# Fitting an antibody to the strands of S-protein homolog 6

A tyrosine sits on a strand of S-protein homolog 6, from Arabidopsis thaliana, with both greasy and acidic side chains for neighbours. The antibody Fv followed here is modelled against that patch and the loops beside it. All structures and outcomes are computed, and none has been checked by experiment.

Target: LQHDGKVFPMKGPLTRVVIYNDNDYLLGVHCKSRDDDHGFHILQKGGLYGWMFYVNFMNSTLYFCGFSQEQVKKGVFDIYKAVRDSSRCRNCTWEAKEDGIYGYGEIPKKNPLFYKWLM

Starting design: VH: QVQLVQSGAEVKKPGASVKVSCKASGYTFTGYIINWMRQAPGQGLEWMGWIFIPIDKATYADKFQGRVTFTLDTSISTAYMELSRLRSDDTAVYYCARLDVDILLAEEEEDIWGQGTLVTVSS VL: DVVMTQSPLSLPVTLGQPASISCRSSQSLLDSSGYNYLHWYLQKPGQSPQLLIYLASNRASGVPDRFSGSGSGTDFTLKISRVEAEDVGVYYCMQSLFLPFTFGQGTKLEIK

Backbone model:
Amino acid sequence: LQHDGKVFPMKGPLTRVVIYNDNDYLLGVHCKSRDDDHGFHILQKGGLYGWMFYVNFMNSTLYFCGFSQEQVKKGVFDIYKAVRDSSRCRNCTWEAKEDGIYGYGEIPKKNPLFYKWLM
Amino acid sequence: QVQLVQSGAEVKKPGASVKVSCKASGYTFTGYIINWMRQAPGQGLEWMGWIFIPIDKATYADKFQGRVTFTLDTSISTAYMELSRLRSDDTAVYYCARLDVDILLAEEEEDIWGQGTLVTVSS
Amino acid sequence: DVVMTQSPLSLPVTLGQPASISCRSSQSLLDSSGYNYLHWYLQKPGQSPQLLIYLASNRASGVPDRFSGSGSGTDFTLKISRVEAEDVGVYYCMQSLFLPFTFGQGTKLEIK
């Protein structure tokens, strides 16, 4: 694992984020944080993309992801935001479905639909 | 300490079904993926698919679609693979595995393979 | 499905000598982020497969530095700088960029 970012004095818990494509089409996913650009990934139905990171104790960790179908943008959404997510999940799962993006974690929500597609 | 332990060998007749169990210990089962592979005698490895445990969603290789089912019992940290309408060419060692390569940039985790389950299909 | 072709399929080697195994994929395994989703496994006699090299060139935890991987796109190579008795087994390349995941046919390494 390569770490080109700065070393923080204290690190929070190790967090895993996974995005799963449950649509019948190829889903483009491009995730970034302030310091990292994970590049563009294409997910087949049933495919996934994930990464791991330490959440800093300042609760400022943010990853946002752009989603597309055949180069048509479907939205850009916060897929990990420490203020929202650090109390909700250590294994943060995102399921992309026809109507939007569902989020799951160790502390389940009654309504797991976090984002509707912009299209 | 981290391990996947599979059920014992099975002998089946053509047309029957087999269900292989894969019990995880030493890690948090619900955050991961279990892959299923098989290896016919004297042959190479073949990926059958996986189950993404957090949302209980299985992805099957097209070759097995309609004959295989992956299920879970998270209360006992166990995954199952059931293969139906068995043929003699389904004779193989079946493996479950948590693969390091399933998650990009997850080099700190290691591959964990079950010990394998021999399924023999003979008339 | 992506076809993975290994050569040679049988590799007799004298102890202490180098060994090299080639793997070619029918489609590029290099994605837009610059990673090659090609991995090498060793299956020792009577054992389950074990990961040796991931993402073309990274050694898995506990793998000796005499193992190295190289290549990009469609052509990949596993090298063993000095073969030891414990290296006997079948070596597989595997791709994880496209579903289904697919393995090469295997290369059986034996000591002469």

Numbering runs sequentially along each chain, without an antibody scheme. Binder residues are marked heavy or light, and all others belong to the target. Each step applies substitutions to the running best.

## Light CDR3 and the strand face

Problem 1. Light Phe98 only grazes target Gln44. True or false: light F98S boosts predicted affinity.

Solution. True, predicted affinity rises, and this becomes the running best. Serine also just grazes Gln44, so the contacts do not explain the gain.

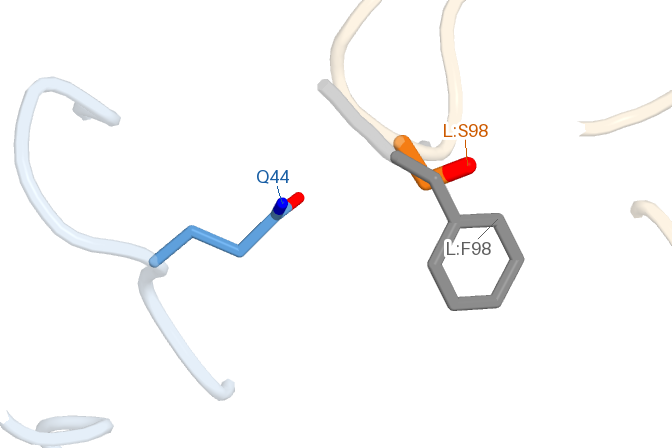
Light F98S beside target Gln44, with the old side chain gray, the new one orange and the target blue. Each close-up shows one of several predicted models, with close polar atoms joined by dashes; some don't hold up in repeat predictions, and the text doesn't count them.

Problem 2. Heavy Phe52, in CDR2, rests on target Val18, Tyr20, Leu48 and Thr93. With heavy F52M, is the binder predicted to become less sticky?

Solution. Yes, less sticky in the model, so phenylalanine stays. Methionine keeps only Val18 and Thr93, suggesting that a flexible chain covers this patch less well than a flat ring.

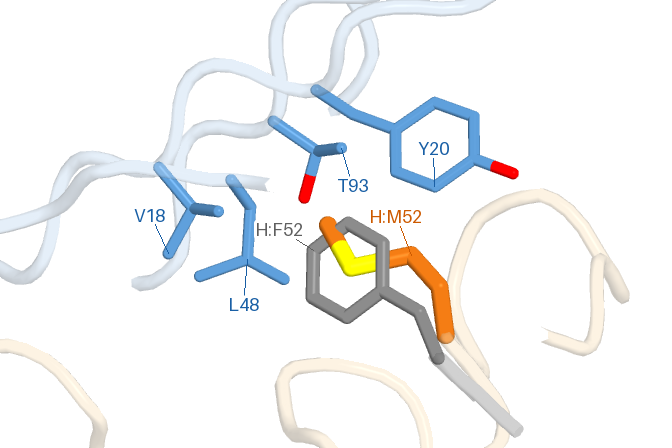
Heavy F52M among target Val18, Tyr20, Leu48 and Thr93.

Problem 3. Heavy Ala106, in CDR3, brushes target Leu14, Arg16 and Met52. Is heavy A106W deleterious to predicted binding?

Solution. No, it is about neutral and is not kept. Tryptophan settles against Met52, but losses elsewhere, including heavy Tyr32's hydrogen bond to Arg16, may offset that.

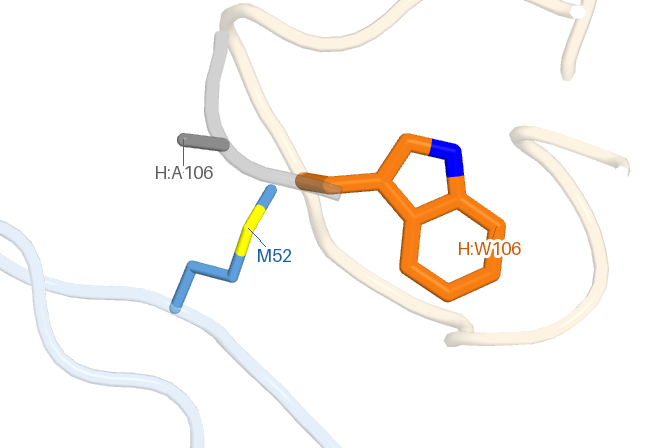
Heavy A106W beside target Met52, with the old binder overlaid on the new pose.

Problem 4. Heavy Phe52 still covers target Val18, Tyr20, Leu48 and Thr93. True or false: heavy F52W raises predicted affinity.

Solution. False; predicted affinity falls sharply. Tryptophan reaches the same residues, but heavy Tyr32 leaves Arg16 and heavy Pro54 leaves Thr93. The larger ring probably displaces its neighbours.

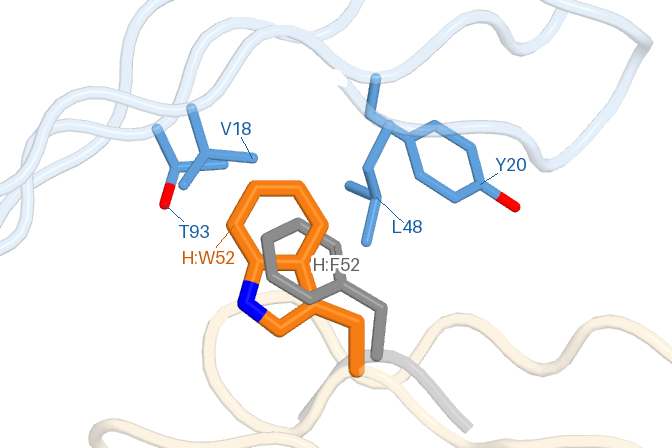
Heavy F52W among target Val18, Tyr20, Leu48 and Thr93.

## Heavy CDR1, CDR2 and their surroundings

Problem 5. Heavy Gly31 skims target Asn91, heavy Asp56 has no steady partner, and light Ser98 grazes Gln44. Does heavy G31S + heavy D56G + light S98Q make the modelled binder less sticky?

Solution. No, about equally sticky in the model, and the running best stands. Heavy Ser31 hydrogen-bonds to Asn91, while the other substituted positions gain nothing. Losing heavy Tyr32's bond to Arg16 may cancel the benefit.

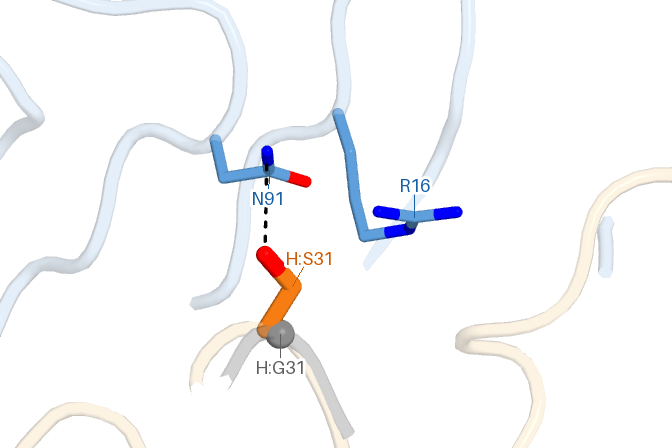
Heavy G31S near target Arg16 and Asn91.

Problem 6. Heavy Tyr32 leans on and hydrogen-bonds to target Arg16, heavy Trp50 lies against Leu48, and heavy Leu105 brushes Met52. Is heavy Y32D + W50H + L105M deleterious to predicted binding?

Solution. No, it is roughly neutral and is dropped. Heavy Asp32 forms a salt bridge with Arg16, heavy His50 bonds to the Gly46 backbone, and heavy Met105 meets Met52. Heavy Thr59 loses its own bond to Gly46, so this looks like an even trade.

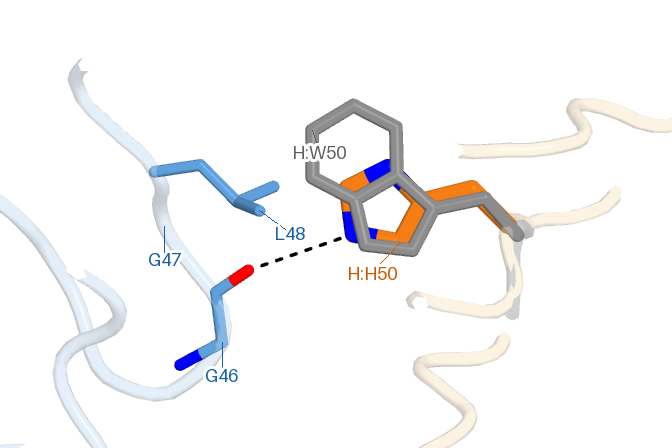
Heavy W50H beside target Gly46, Gly47 and Leu48.

Problem 7. Heavy Ile55 contacts target Tyr20, Glu95 and Tyr104. Heavy Lys57 lies on Tyr20 and forms salt bridges with Asp22 and Glu95, while light Asp31 skims His41. True or false: heavy I55Y + heavy K57S + light D31H boosts predicted affinity.

Solution. False; predicted affinity drops steeply, and the binder cannot be placed reliably. Removing the positive charge is a plausible cause, though this step cannot separate the substitutions.

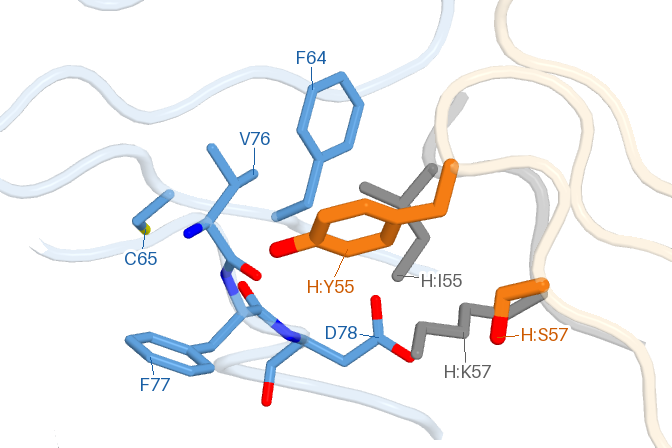
Heavy I55Y + K57S with target Phe64, Cys65, Val76, Phe77 and Asp78, the old binder overlaid on the new pose.

Problem 8. Light Ser98 hardly reaches target Gln44. With light S98T, is the binder expected to become less sticky?

Solution. No, predicted stickiness is about equal, so serine stays. Threonine is just as peripheral, and its extra methyl apparently has little to touch.

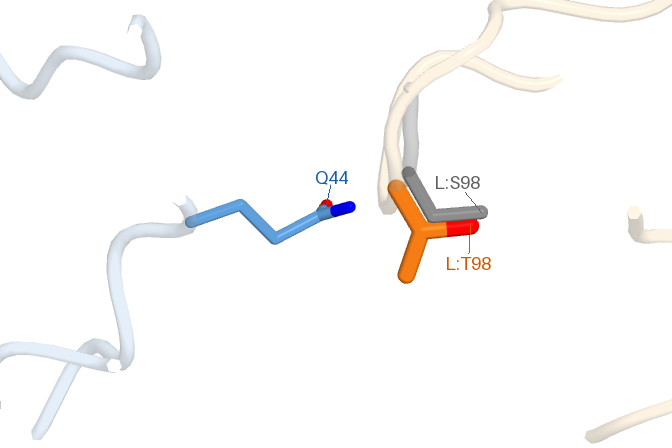
Light S98T beside target Gln44.

Problem 9. Heavy Lys57 rests on target Tyr20 and pairs with Asp22 and Glu95. Is heavy K57R deleterious to predicted binding?

Solution. No, it is about neutral, and lysine remains. Arginine keeps Tyr20 and the Glu95 salt bridge but gives up Asp22. A long, positive side chain seems to matter more than its exact shape.

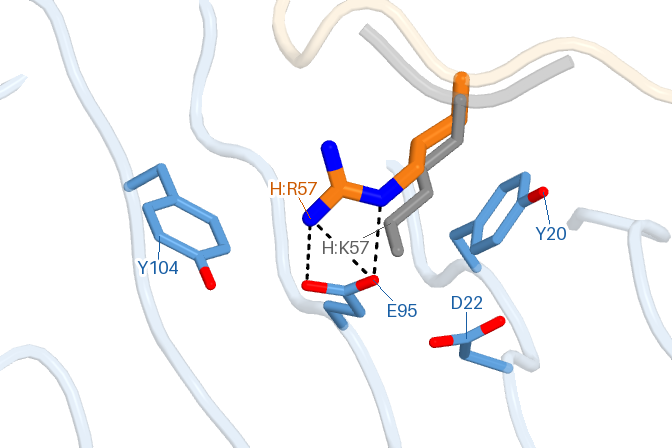
Heavy K57R among target Tyr20, Asp22, Glu95 and Tyr104.

## The stretch from Phe40 to Met52

Problem 10. Heavy Leu105 makes glancing contact with target Met52. True or false: heavy L105P lifts predicted affinity.

Solution. False; predicted affinity stays about level, and leucine is retained. Proline has no lasting target contact, suggesting that the leucine contributes little.

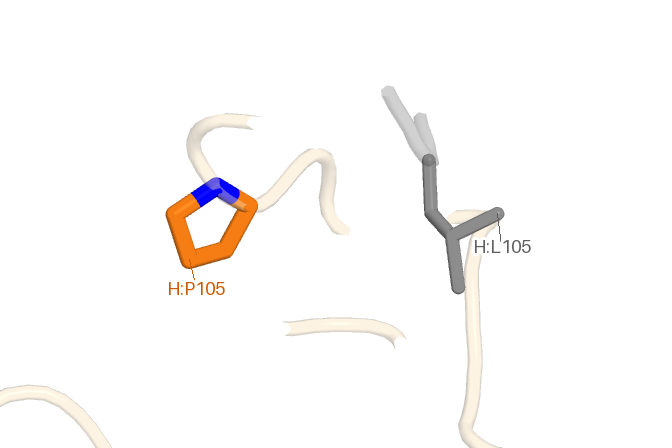
Heavy L105P, the old binder overlaid on the new pose, with no target residue near enough to draw.

Problem 11. Heavy Phe52 covers the patch around target Tyr20, heavy Thr59 bonds to the Gly46 backbone, and light Tyr37 brushes His41. Does heavy F52Q + heavy T59N + light Y37S make the modelled binder less sticky?

Solution. Yes, far less sticky by prediction. The pose changes: heavy Gln52 meets Trp51 and the Met52 backbone, heavy Asn59 has no steady partner, and light Ser37 grazes Arg90. Losing the central ring may help unseat the binder, but no single substitution can be blamed.

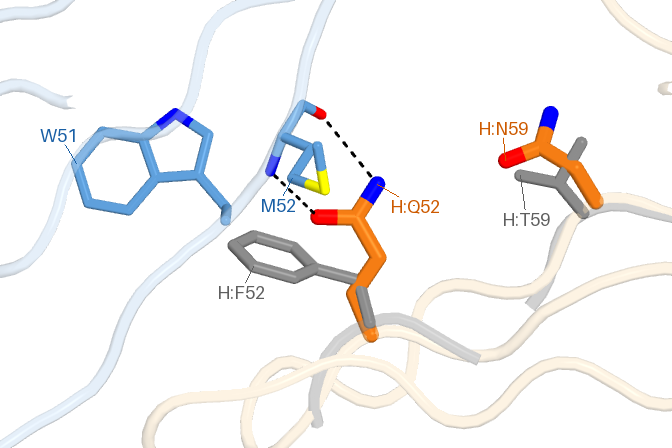
Heavy F52Q + T59N near target Trp51 and Met52, the old binder overlaid on the new pose.

Problem 12. Heavy Ala106 skims target Leu14, Arg16 and Met52. Light Ser32 bonds to the Phe40 backbone, and light Leu99 holds Gln44 through packing and a backbone hydrogen bond. Is heavy A106L + light S32V + light L99T deleterious to predicted binding?

Solution. Yes, strongly deleterious in the model. Heavy Leu106 contacts Met52, light Val32 rests on Phe40 without bonding, and light Thr99 hydrogen-bonds to Gln44. Heavy Tyr32 and heavy Thr59 also lose hydrogen bonds, and the new packing probably cannot repay these polar losses.

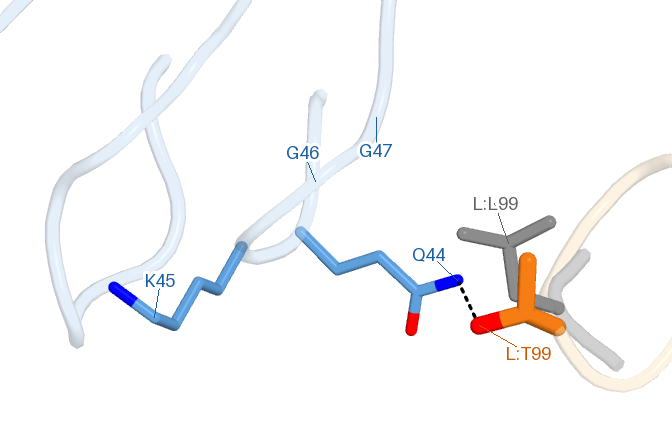
Light L99T beside target Gln44, Lys45, Gly46 and Gly47.

## Around Asn91, Thr93 and Glu95

Problem 13. Heavy Gly31 skims target Asn91, heavy Glu108 has no steady partner, and light Ser98 grazes Gln44. True or false: heavy G31Y + heavy E108D + light S98F boosts predicted affinity.

Solution. True, predicted affinity rises, giving a new running best. Heavy Tyr31 lies against Asn91 and Glu106, hydrogen-bonding to the first through its backbone and to the second through its side chain. Heavy Asp108 and light Phe98, which reverses step 1, add no contacts. Tyrosine's reach and hydroxyl could explain the gain, but it is never tested alone.

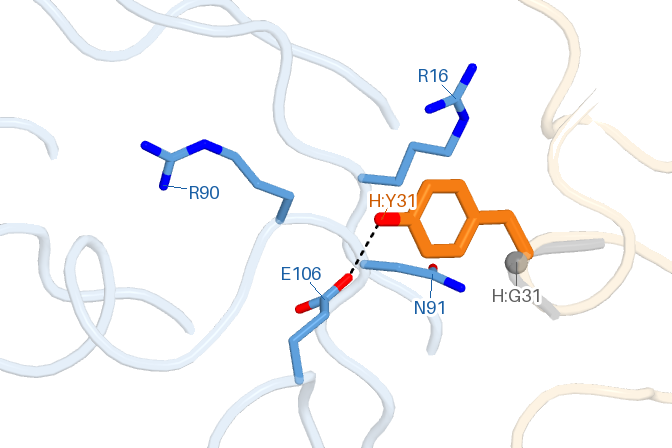
Heavy G31Y among target Arg16, Arg90, Asn91 and Glu106.

Problem 14. Heavy Phe52 covers its usual patch, and heavy Ile103 contacts target Tyr49 and Gly50. Heavy Leu104 touches Val18 and bonds through its backbone to Arg16, while light Ser33 skims His38, Gly39 and His41. Does heavy F52Y + heavy I103V + heavy L104F + light S33D lower predicted stickiness?

Solution. No, it stays about equal, and nothing is kept. Heavy Tyr52 adds a hydrogen bond to Thr93, heavy Phe104 adds Leu48 and Gly50, and light Asp33 meets His41. Looser contact at heavy Val103 may offset these gains.

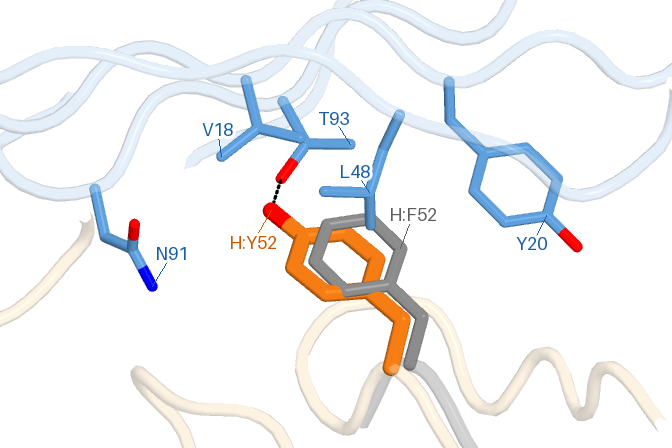
Heavy F52Y among target Val18, Tyr20, Leu48, Asn91 and Thr93.

Problem 15. Heavy Phe52 and heavy Ile103 have those same starting contacts, while heavy Leu105 and heavy Ala106 both brush target Met52. Is heavy F52Y + I103V + L105A + A106D deleterious to predicted binding?

Solution. Yes, deleterious in the model. Heavy Tyr52 again bonds to Thr93, but the substituted CDR3 residues make little or no contact. Arg16 loses its bond from heavy Tyr32 and its salt bridge with heavy Glu109, a likely cost of a shifted loop.

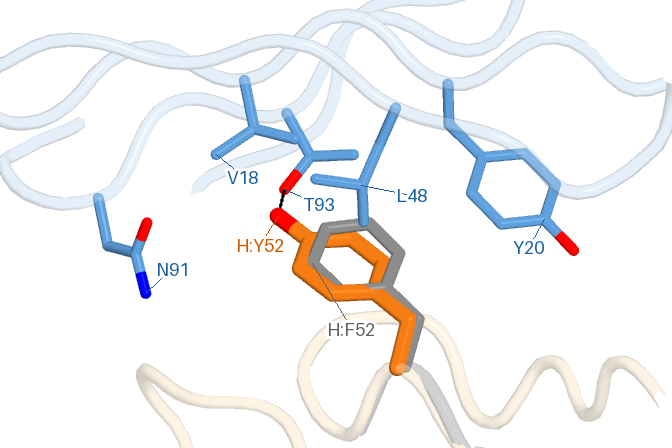
Heavy F52Y with target Val18, Tyr20, Leu48, Asn91 and Thr93.

Problem 16. Heavy Lys57 still spans target Tyr20, Asp22 and Glu95. True or false: heavy K57M raises predicted affinity.

Solution. False; predicted affinity plunges, and no dependable pose emerges. Methionine is similarly long but uncharged. Since arginine is tolerated, the positive charge appears to be what this acidic spot needs.

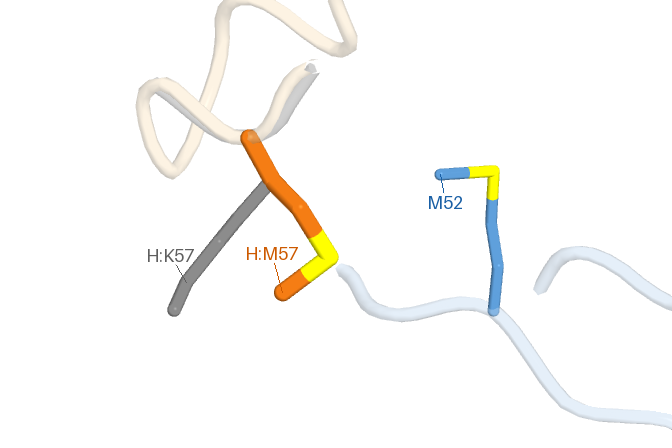
Heavy K57M near target Met52, the old binder overlaid on the new pose.

## Heavy CDR3 and light CDR1

Problem 17. Heavy Ile103 sits against target Tyr49 and Gly50. With heavy I103F, is the binder predicted to become less sticky?

Solution. No, about equally sticky in the model, so isoleucine stays. The ring contacts Leu1 and His3 instead, apparently exchanging one modest contact patch for another.

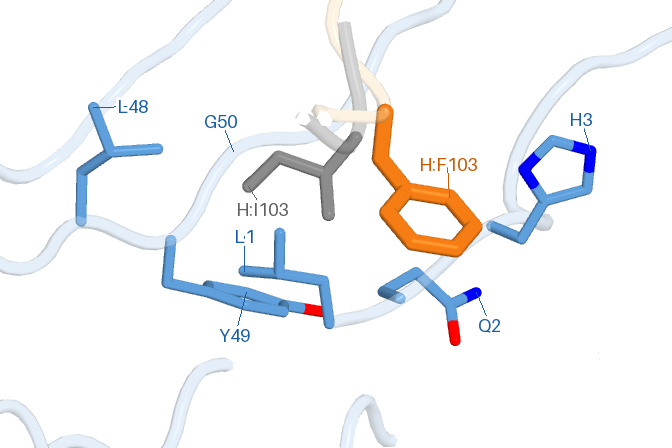
Heavy I103F with target Leu1, His3, Tyr49 and Gly50.

Problem 18. Heavy Phe52 covers the target's Tyr20 patch, heavy Ile103 meets Tyr49 and Gly50, heavy Leu104 holds Arg16 and Val18, and light Ser32 bonds to the Phe40 backbone. Is heavy F52Y + heavy I103V + heavy L104F + light S32G deleterious to predicted binding?

Solution. No; it is slightly advantageous in the model and becomes the running best. Heavy Tyr52 bonds to Thr93, heavy Val103 rests on Gly50, and heavy Phe104 keeps Arg16 and Val18. Light Gly32 gives up its bond, while light Asp31 gains one to His41. Only the light substitution differs from step 14, so glycine's flexibility may suit this combination better than an added charge next door.

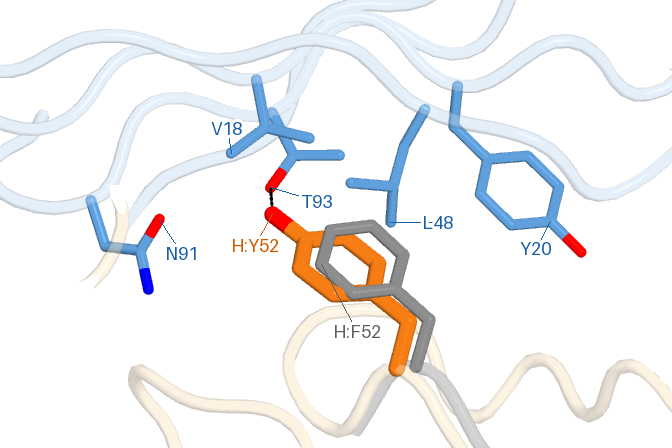
Heavy F52Y beside target Val18, Tyr20, Leu48, Asn91 and Thr93.

Problem 19. Heavy Leu105 only brushes target Met52. True or false: heavy L105W boosts predicted affinity.

Solution. False; predicted affinity stays about level, and the substitution is dropped. Tryptophan spreads over Arg16, Val18, Gly50, Trp51 and Met52, but heavy Phe104 loses its backbone bond to Arg16, which may cancel the extra packing.

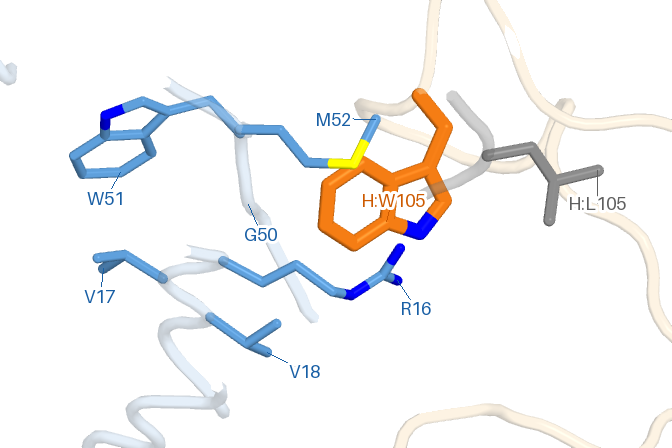
Heavy L105W among target Arg16, Val18, Gly50, Trp51 and Met52, the old binder overlaid on the new pose.

## The whole interface

The overall best comes from step 18 and carries heavy G31Y + F52Y + I103V + L104F + E108D with light S32G. Its predicted binding is far better than the starting design's, and its interface is modelled with confidence.

Final design: VH: QVQLVQSGAEVKKPGASVKVSCKASGYTFTYYIINWMRQAPGQGLEWMGWIYIPIDKATYADKFQGRVTFTLDTSISTAYMELSRLRSDDTAVYYCARLDVDVFLAEDEEDIWGQGTLVTVSS VL: DVVMTQSPLSLPVTLGQPASISCRSSQSLLDGSGYNYLHWYLQKPGQSPQLLIYLASNRASGVPDRFSGSGSGTDFTLKISRVEAEDVGVYYCMQSLFLPFTFGQGTKLEIK

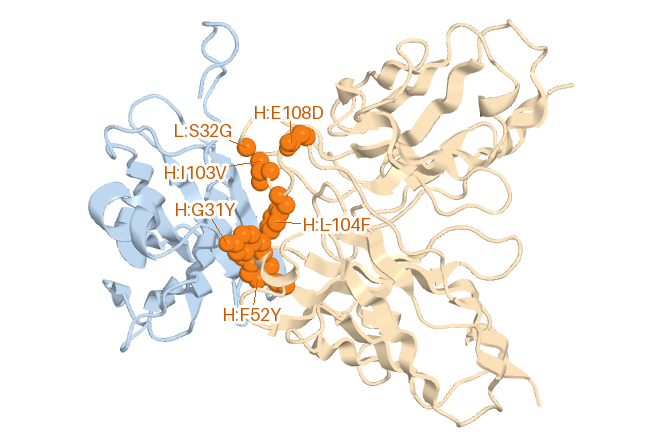
The final complex, with the target pale blue, the binder pale orange and side chains that differ from the start as orange spheres.

The predictions favor two anchors in heavy CDR2. Heavy position 52 suits a six-membered aromatic ring over target Val18, Tyr20, Leu48 and Thr93. Heavy position 57 suits a long, positive side chain beside Asp22 and Glu95.

Around them, the favored design puts hydrophobic heavy Ile33 and heavy Trp50 on Leu48, heavy Ile55 on Tyr20, and heavy Phe104 on Val18. Polar links join heavy Tyr31 to Asn91 and Glu106, heavy Thr59 to Gly46, heavy Glu109 to Arg16, light Asp31 to His41, and the light Leu99 backbone to Gln44, though none is tested alone.

The predictions argue against methionine or tryptophan at heavy 52, removing the charge at heavy 57, and shedding several polar links at once. Extra bulk alone at heavy 103, 105 or 106 finds new contacts but brings no predicted gain.